Side-chain requirements of a minibinder for a bacterial tRNA methyltransferase

A binder for this site on bacterial tRNA (cytidine(34)-2'-O)-methyltransferase had to reconcile different kinds of chemistry. An exposed strand offered backbone hydrogen bonds, while the neighboring helical surface mixed nonpolar side chains with charged ones, which are costly to bury without a partner. All structures and binding effects described here were computed, and experiments would be needed to confirm them.

Target sequence: MRLALYQPDIPQNLGAAIRLTGALEVALDIIEPCGFPLNDKAIRRSAMDYGDCAIVSHHAGWSDFLASVRLNPAARLVLFTTRSAAPYCDFAFEPEDVLLMGRESAGVPDEVHAAADHRLFIPISARARSINVITAAAMGLGEALRQTSGFPRRVL

Starting binder, 93 residues: GVSAEEVARIIQRHLRSKGLDASARVEIERNPKTGKLVVFYIIEIRNVEVGSQATYIMRDLEDLLGRPLKFMVDAKKLYVYEEDPRVVVEESR

Predicted starting complex, target first:
């Protein structure tokens, strides 16, 4: 199970994703360009604030990321979107799925939408406009990990 | 005591002895939220995919150093770190 973010442009959402994926022991893919720089100092600051066990991979662009996904024949690209999508709660996840989140305000281009193997949405109230992209990611990861028995084993 | 730079050299030699093309360097920062010193051992390994090996490498390094360590992988670098470290740290002037 992996989480991927398409061109994140809000640093707080990237920080939240790093914390979420580190806590769940899920790898995070960042599809560049981001709306902000990621240098060694910024990475160390993220590690101090959010990261323990976080595994983050940067891809120079969509083509590089997609190529990396397609190297694993078990991996399915599962896009969370409201366009031509099915409810995520009815979907059967697999352990090698890559959950893809679009940009907070702009989603993903048609090329990205067309390349997805599956398209899912999170049912929300008809009165709601949207939910935060990382909140949606957490809901999707939670269900995917529950189905695949992929939650971290923790001894208390 | 052992310095952070000496620990970095220990880590580098150890990983190389296991066939990993590793280099390690040190950065020392103060966490602005806690005020505590944080030592980073920044490890680059050129002959493996670091993200897929990180958990194994970290178990190995924790055994080597005899203490728990935190980590983050970003791009091809493994950022291994400890807050309030037990190594000898010399503050820059």
């Amino acid at each position: 199970m992996r989480l991927a973010l398409y061109q994140p442009d809000i640093p707080q959402n990237l920080g939240a994703a790093i914390r979420l994926t580190g806590a769940l022991e899920v790898a995070l893919d960042i599809i560049e360009p981001c709306g902000f720089p990621l240098n060694d100092k910024a990475i160390r600051r993220s590690a101090m604030d959010y990261g323990d066990c976080a595994i983050v991979s940067h891809h120079a662009g969509w083509s590089d990321f997609l190529a990396s996904v397609r190297l694993n024949p078990a991996a399915r690209l599962v896009l969370f979107t409201t366009r031509s999508a099915a409810p995520y709660c009815d979907f059967a996840f697999e352990p090698e799925d890559v959950l893809l989140m679009g940009r907070e305000s702009a989603g993903v281009p048609d090329e990205v939408h067309a390349a997805a193997d599956h398209r899912l949405f999170i049912p929300i109230s008809a009165r709601a406009r949207s939910i935060n992209v990382i909140t949606a990611a957490a809901m999707g990861l939670g269900e995917a990990l529950r189905q695949t028995s992929g939650f971290p084993r923790r001894v208390l | 005591g052992v310095s952070a730079e000496e620990v970095a050299r220990i880590i580098q030699r150890h990983l190389r002895s296991k066939g990993l093309d590793a280099s390690a360097r040190v950065e020392i920062e103060r966490n602005p939220k806690t005020g505590k010193l944080v030592v980073f051992y920044i490890i680059e390994i050129r002959n493996v995919e670091v993200g897929s090996q990180a958990t194994y490498i970290m178990r190995d390094l924790e055994d080597l150093l005899g203490r728990p360590l935190k980590f983050m992988v970003d791009a091809k670098k493994l950022y291994v770190y400890e807050e309030d470290p037990r190594v000898v740290v010399e503050e820059s002037r």

Each step edited the best design so far, called the reference, and was compared with it. Edited positions always belonged to the binder.

The first step combined F71->V, M72->I and V73->G and was predicted to destabilize the complex. In the reference, these residues of the binder's third strand lay along the target: F71 paired its backbone with target C53, V73 paired with target A54 and V56, and M72 packed against target I18, I43, S46, A47 and A54. The variant had no reliable pose, but smaller side chains and a flexible glycine plausibly weakened both packing and pairing.

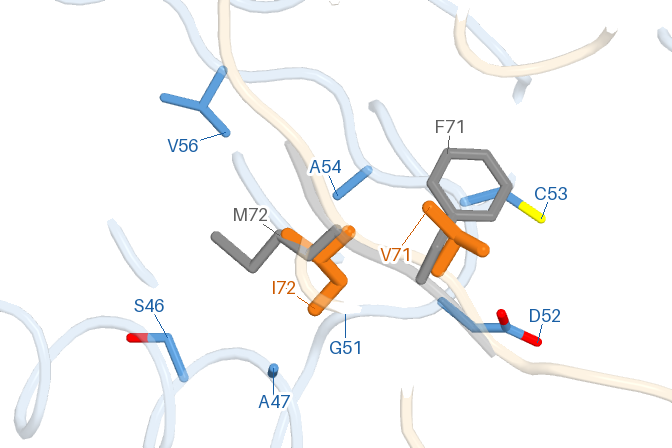
M72->I and F71->V overlaid on the reference pose, with old side chains gray, new ones orange and target residues, including A47, C53 and A54, blue. Here and below, any dashes link polar atoms that lie close in one sampled model; only those that persist from model to model count as bonds in the text.

With M72->G, D74->I and Y81->R, predicted binding was reduced. Binder D74 had hydrogen-bonded to target H58, and Y81, on the fourth strand, to the backbone of target A47 and G51. The edits removed these bonding groups along with the methionine side chain. No dependable pose emerged, and the loss could not be assigned to one edit.

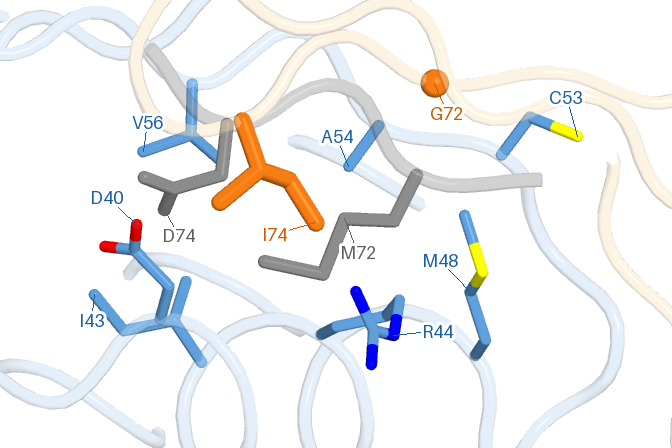
M72->G and D74->I near target I43, R44, A54 and V56.

The single edit N31->Y was disfavored by the calculation. N31, on the binder's first strand, had rested against target M48. An aromatic ring may have been too bulky there, although the variant's placement was too uncertain to show this.

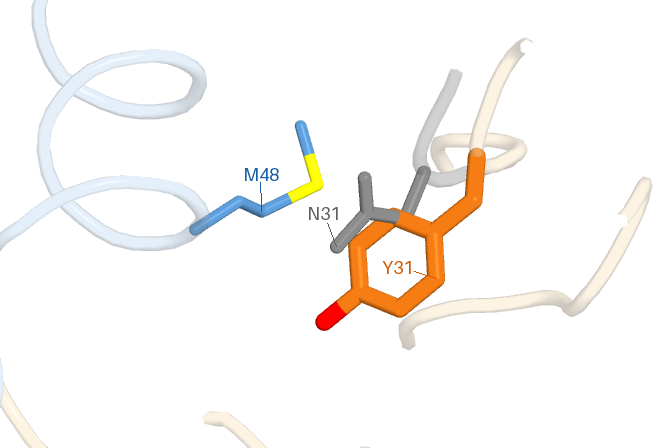
N31->Y overlaid on the reference pose beside target M48.

A variant carrying F71->P and K76->R was predicted to bind worse. Binder K76 lay in a loop without a lasting target contact, whereas F71 met target C53 through both backbone and side chain. Proline lacks an amide hydrogen and fits strands poorly, making it the likelier cause, though no trustworthy pose was available to check.

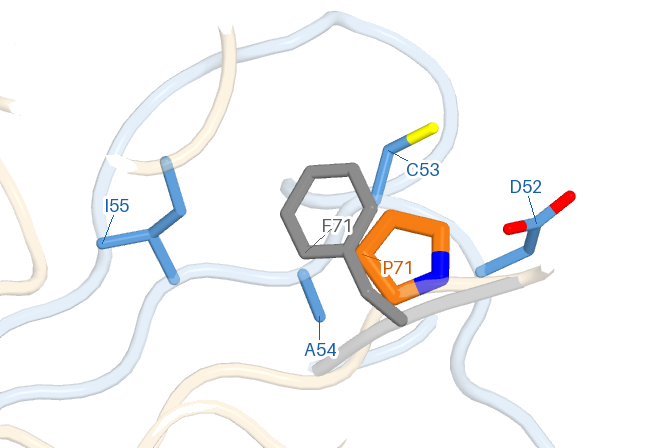
F71->P overlaid on the reference pose near target D52, C53 and I55.

Together, D74->A and Y81->R were predicted to destabilize the complex. Alanine could not keep the side-chain hydrogen bond to target H58, and a flexible, charged arginine was probably a poor substitute for the ring lying on target A47. The binding geometry was unresolved, and either edit could have been responsible.

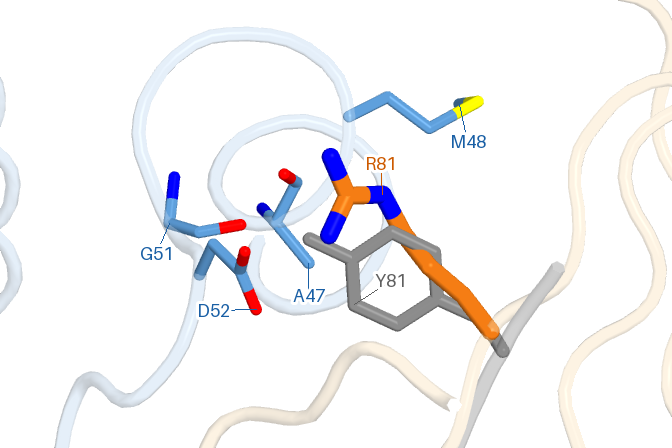
Y81->R overlaid on the reference pose near target A47, M48 and G51.

The next step, E29->W with V73->L, reduced predicted binding. Binder E29, on the first strand, had formed a salt bridge with target R44, which tryptophan could not replace. V73 had packed against target I55, and leucine, though also nonpolar, favors strands less than valine. Both explanations remained inferences, since the variant could not be placed reliably.

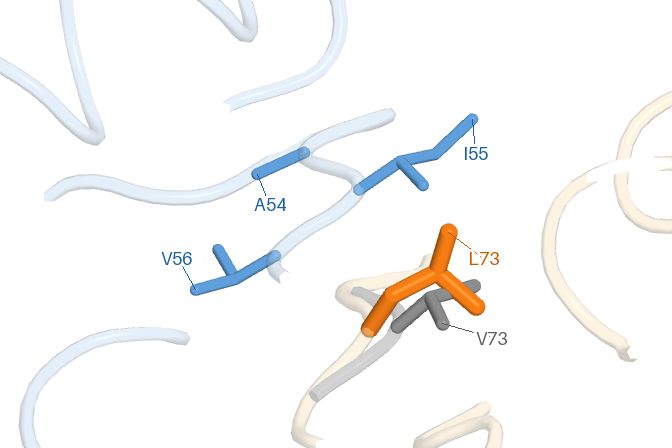
V73->L overlaid on the reference pose beside target A54, I55 and V56.

On its own, M72->V was disfavored by the calculation. The methionine had reached from the binder's strand to target I18, I43 and A47 on the helices. Although the variant's pose was uncertain, the result suggested that nonpolar character was insufficient here without methionine's length and flexibility.

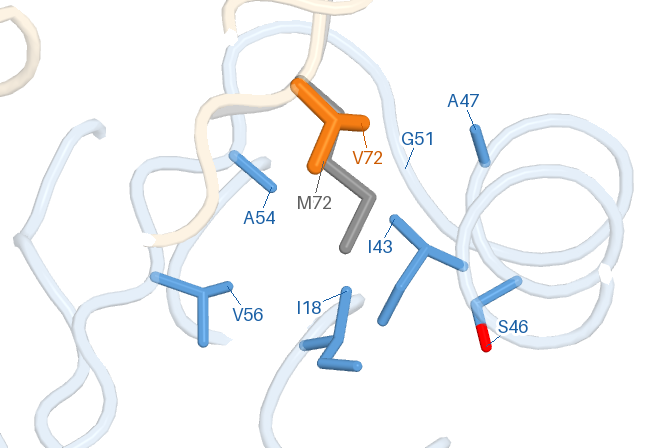
M72->V overlaid on the reference pose among target I18, I43, A47 and A54.

Predicted binding was reduced by the combination of I10->A, E49->P and K77->R. Only K77, on the fourth strand, had steadily engaged the target, through a salt bridge with D40, and arginine kept its charge. The helix edit at position 10 or the loop proline at 49 might have disturbed the binder's fold, but without a credible pose the contacts gave no explanation. The starting design remained the reference.

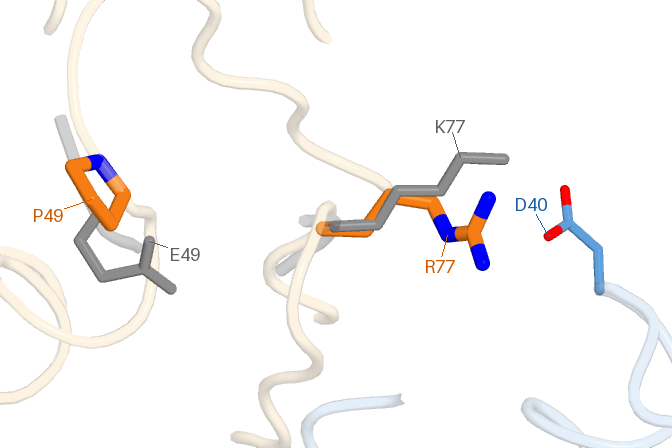
K77->R and E49->P overlaid on the reference pose, with target D40.

The edits A54->V, F71->W and R86->K were predicted to stabilize the complex greatly. Binder W71 kept the pairing and packing with target C53, added a backbone hydrogen bond to target D52, and reached target I55. On the binder's second helix, V54 also packed against that isoleucine, which alanine had only grazed. Loop position 86 made no steady contact before or after. Better burial of target I55 was the probable explanation, although no edit was isolated. This variant became the reference.

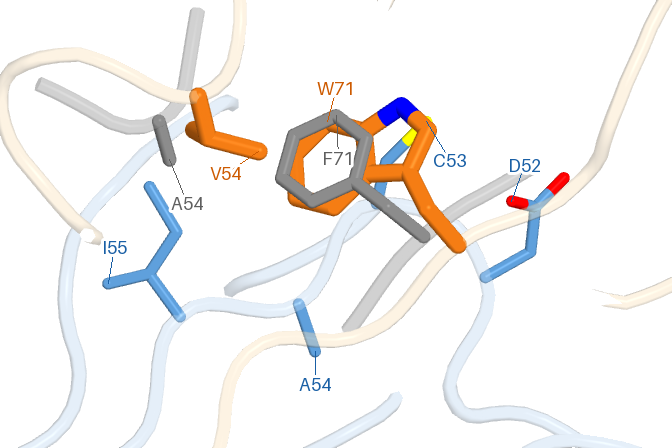
F71->W and A54->V near target D52, C53 and I55.

After S3->T, predicted binding was essentially unchanged. Neither residue in this loop near the binder's amino terminus held a contact with the target, and the edit was not kept.

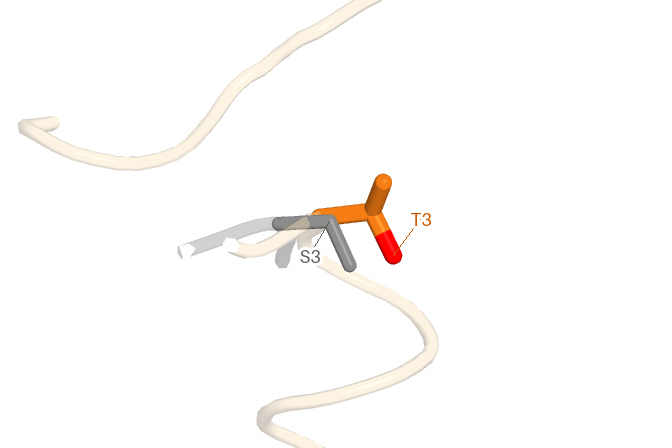
S3->T, with no target residue close enough to draw.

The edit S23->D left predicted binding about the same. Although it added a charge to the first strand, aspartate, like serine, found no steady partner on the target. The reference was retained.

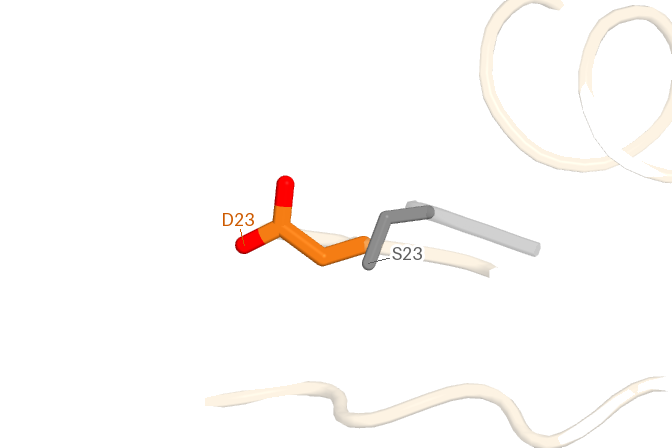
S23->D, with no target residue within drawing range.

With T55->K and D74->S, predicted binding was improved. On the second helix, binder K55 formed a salt bridge with target E25, where threonine had made no lasting contact. S74 preserved the aspartate's packing against target I43 and its hydrogen bond to target H58, while binder A75 switched its backbone hydrogen bond from target V56 to H58. The new charge pair may have helped, as may a neutral residue beside the isoleucine. Both edits were carried forward.

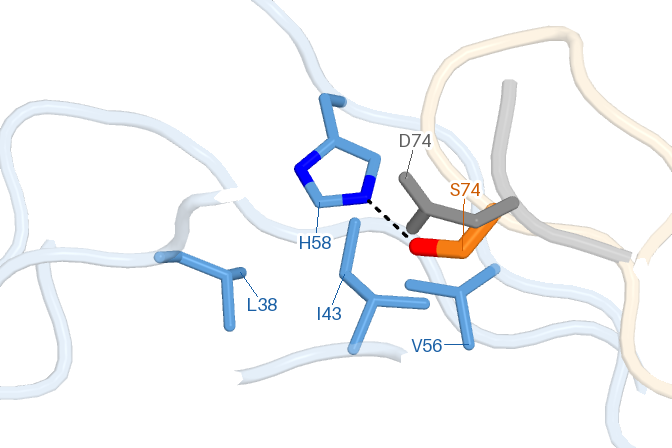
D74->S among target L38, I43, V56 and H58.

The pair R25->E and Y79->R was strongly disfavored by the calculation. Reversing the charge at first-strand position 25 removed a salt bridge with target D40. On the fourth strand, R79 replaced tyrosine's hydrogen bond to D40 with a salt bridge and still touched target I43, but no longer packed against target R44. Binder M72 also lost contact with target S46, and S74 with target I43, while Y81 gained a hydrogen bond to the backbone of target D52. The new polar contacts apparently could not offset these losses, and neither edit was kept.

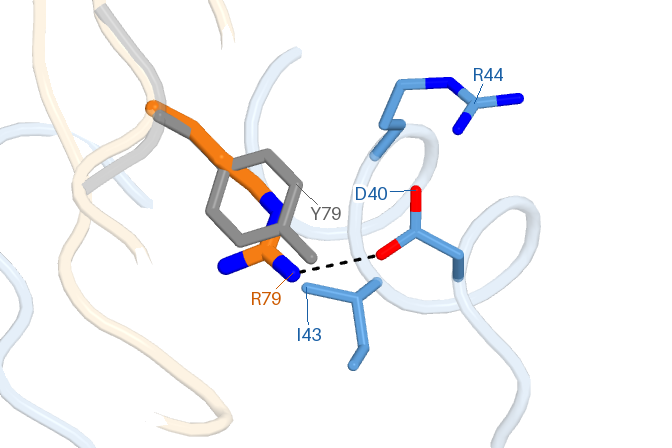
Y79->R beside target D40, I43 and R44.

A variant with A75->G alone was predicted to bind better. In the loop after the third strand, glycine exchanged alanine's backbone hydrogen bond to target H58 for pairing with the backbone of target V56. Alanine had made that pairing in the starting design, so glycine was not essential to it, but its conformational freedom may have eased the geometry beside binder S74. The edit joined the reference.

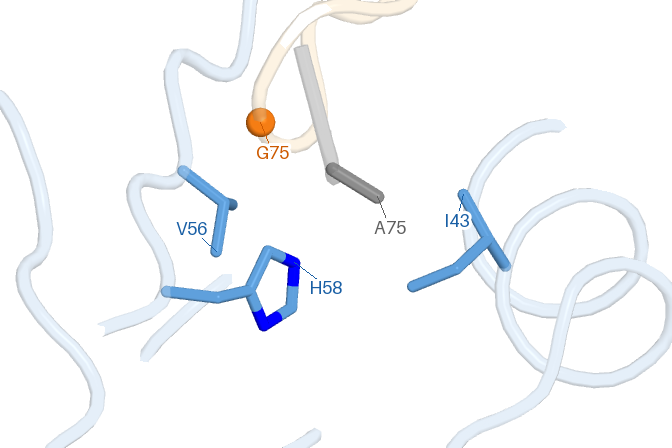
A75->G near target I43, V56 and H58.

Introducing K70->R and W71->Y was predicted to destabilize the complex. Binder R70, on the third strand, kept lysine's packing against target D52 and added a salt bridge to it. Y71 retained the backbone hydrogen bonds but, like the original phenylalanine, did not reach target I55, and binder F40 lost contact with target A47. The lost packing seemingly outweighed the added charge pair, and the edits were discarded.

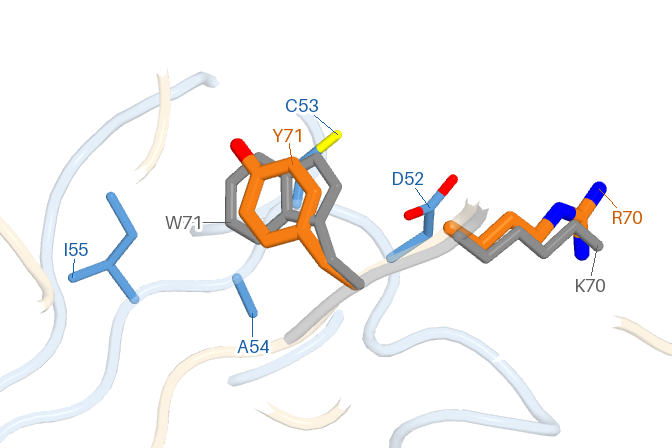
W71->Y and K70->R near target D52, C53 and I55.

The best design overall therefore carried A54->V, T55->K, F71->W, D74->S, A75->G and R86->K. It was predicted to bind far better than the start, with a confidently modelled interface.

Final sequence: GVSAEEVARIIQRHLRSKGLDASARVEIERNPKTGKLVVFYIIEIRNVEVGSQVKYIMRDLEDLLGRPLKWMVSGKKLYVYEEDPKVVVEESR

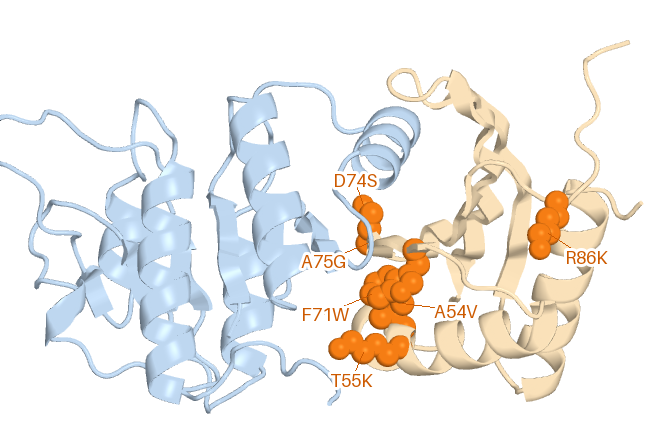
The final complex, with the target pale blue, the binder pale orange and side chains that differ from the start as orange spheres.

The predictions favored a binder whose residues 71 to 75 paired with the target backbone from C53 to V56. The preferred side chains were a large aromatic at 71 and valines at 54 and 73 around target I55, a long nonpolar residue at 72, a small hydrogen-bonding one at 74, and glycine at 75. Binder Y79 and Y81 combined packing with hydrogen bonds on the helical surface. Complementary charges surrounded them, with binder R25 and K77 facing target D40, binder E29 facing target R44, and binder K55 facing target E25. Shortening M72 to valine and enlarging N31 to tyrosine were each disfavored. On the weaker evidence of combined edits, so were proline or glycine within the third strand, a smaller ring at 71, an acid at 25, and arginine in place of either tyrosine.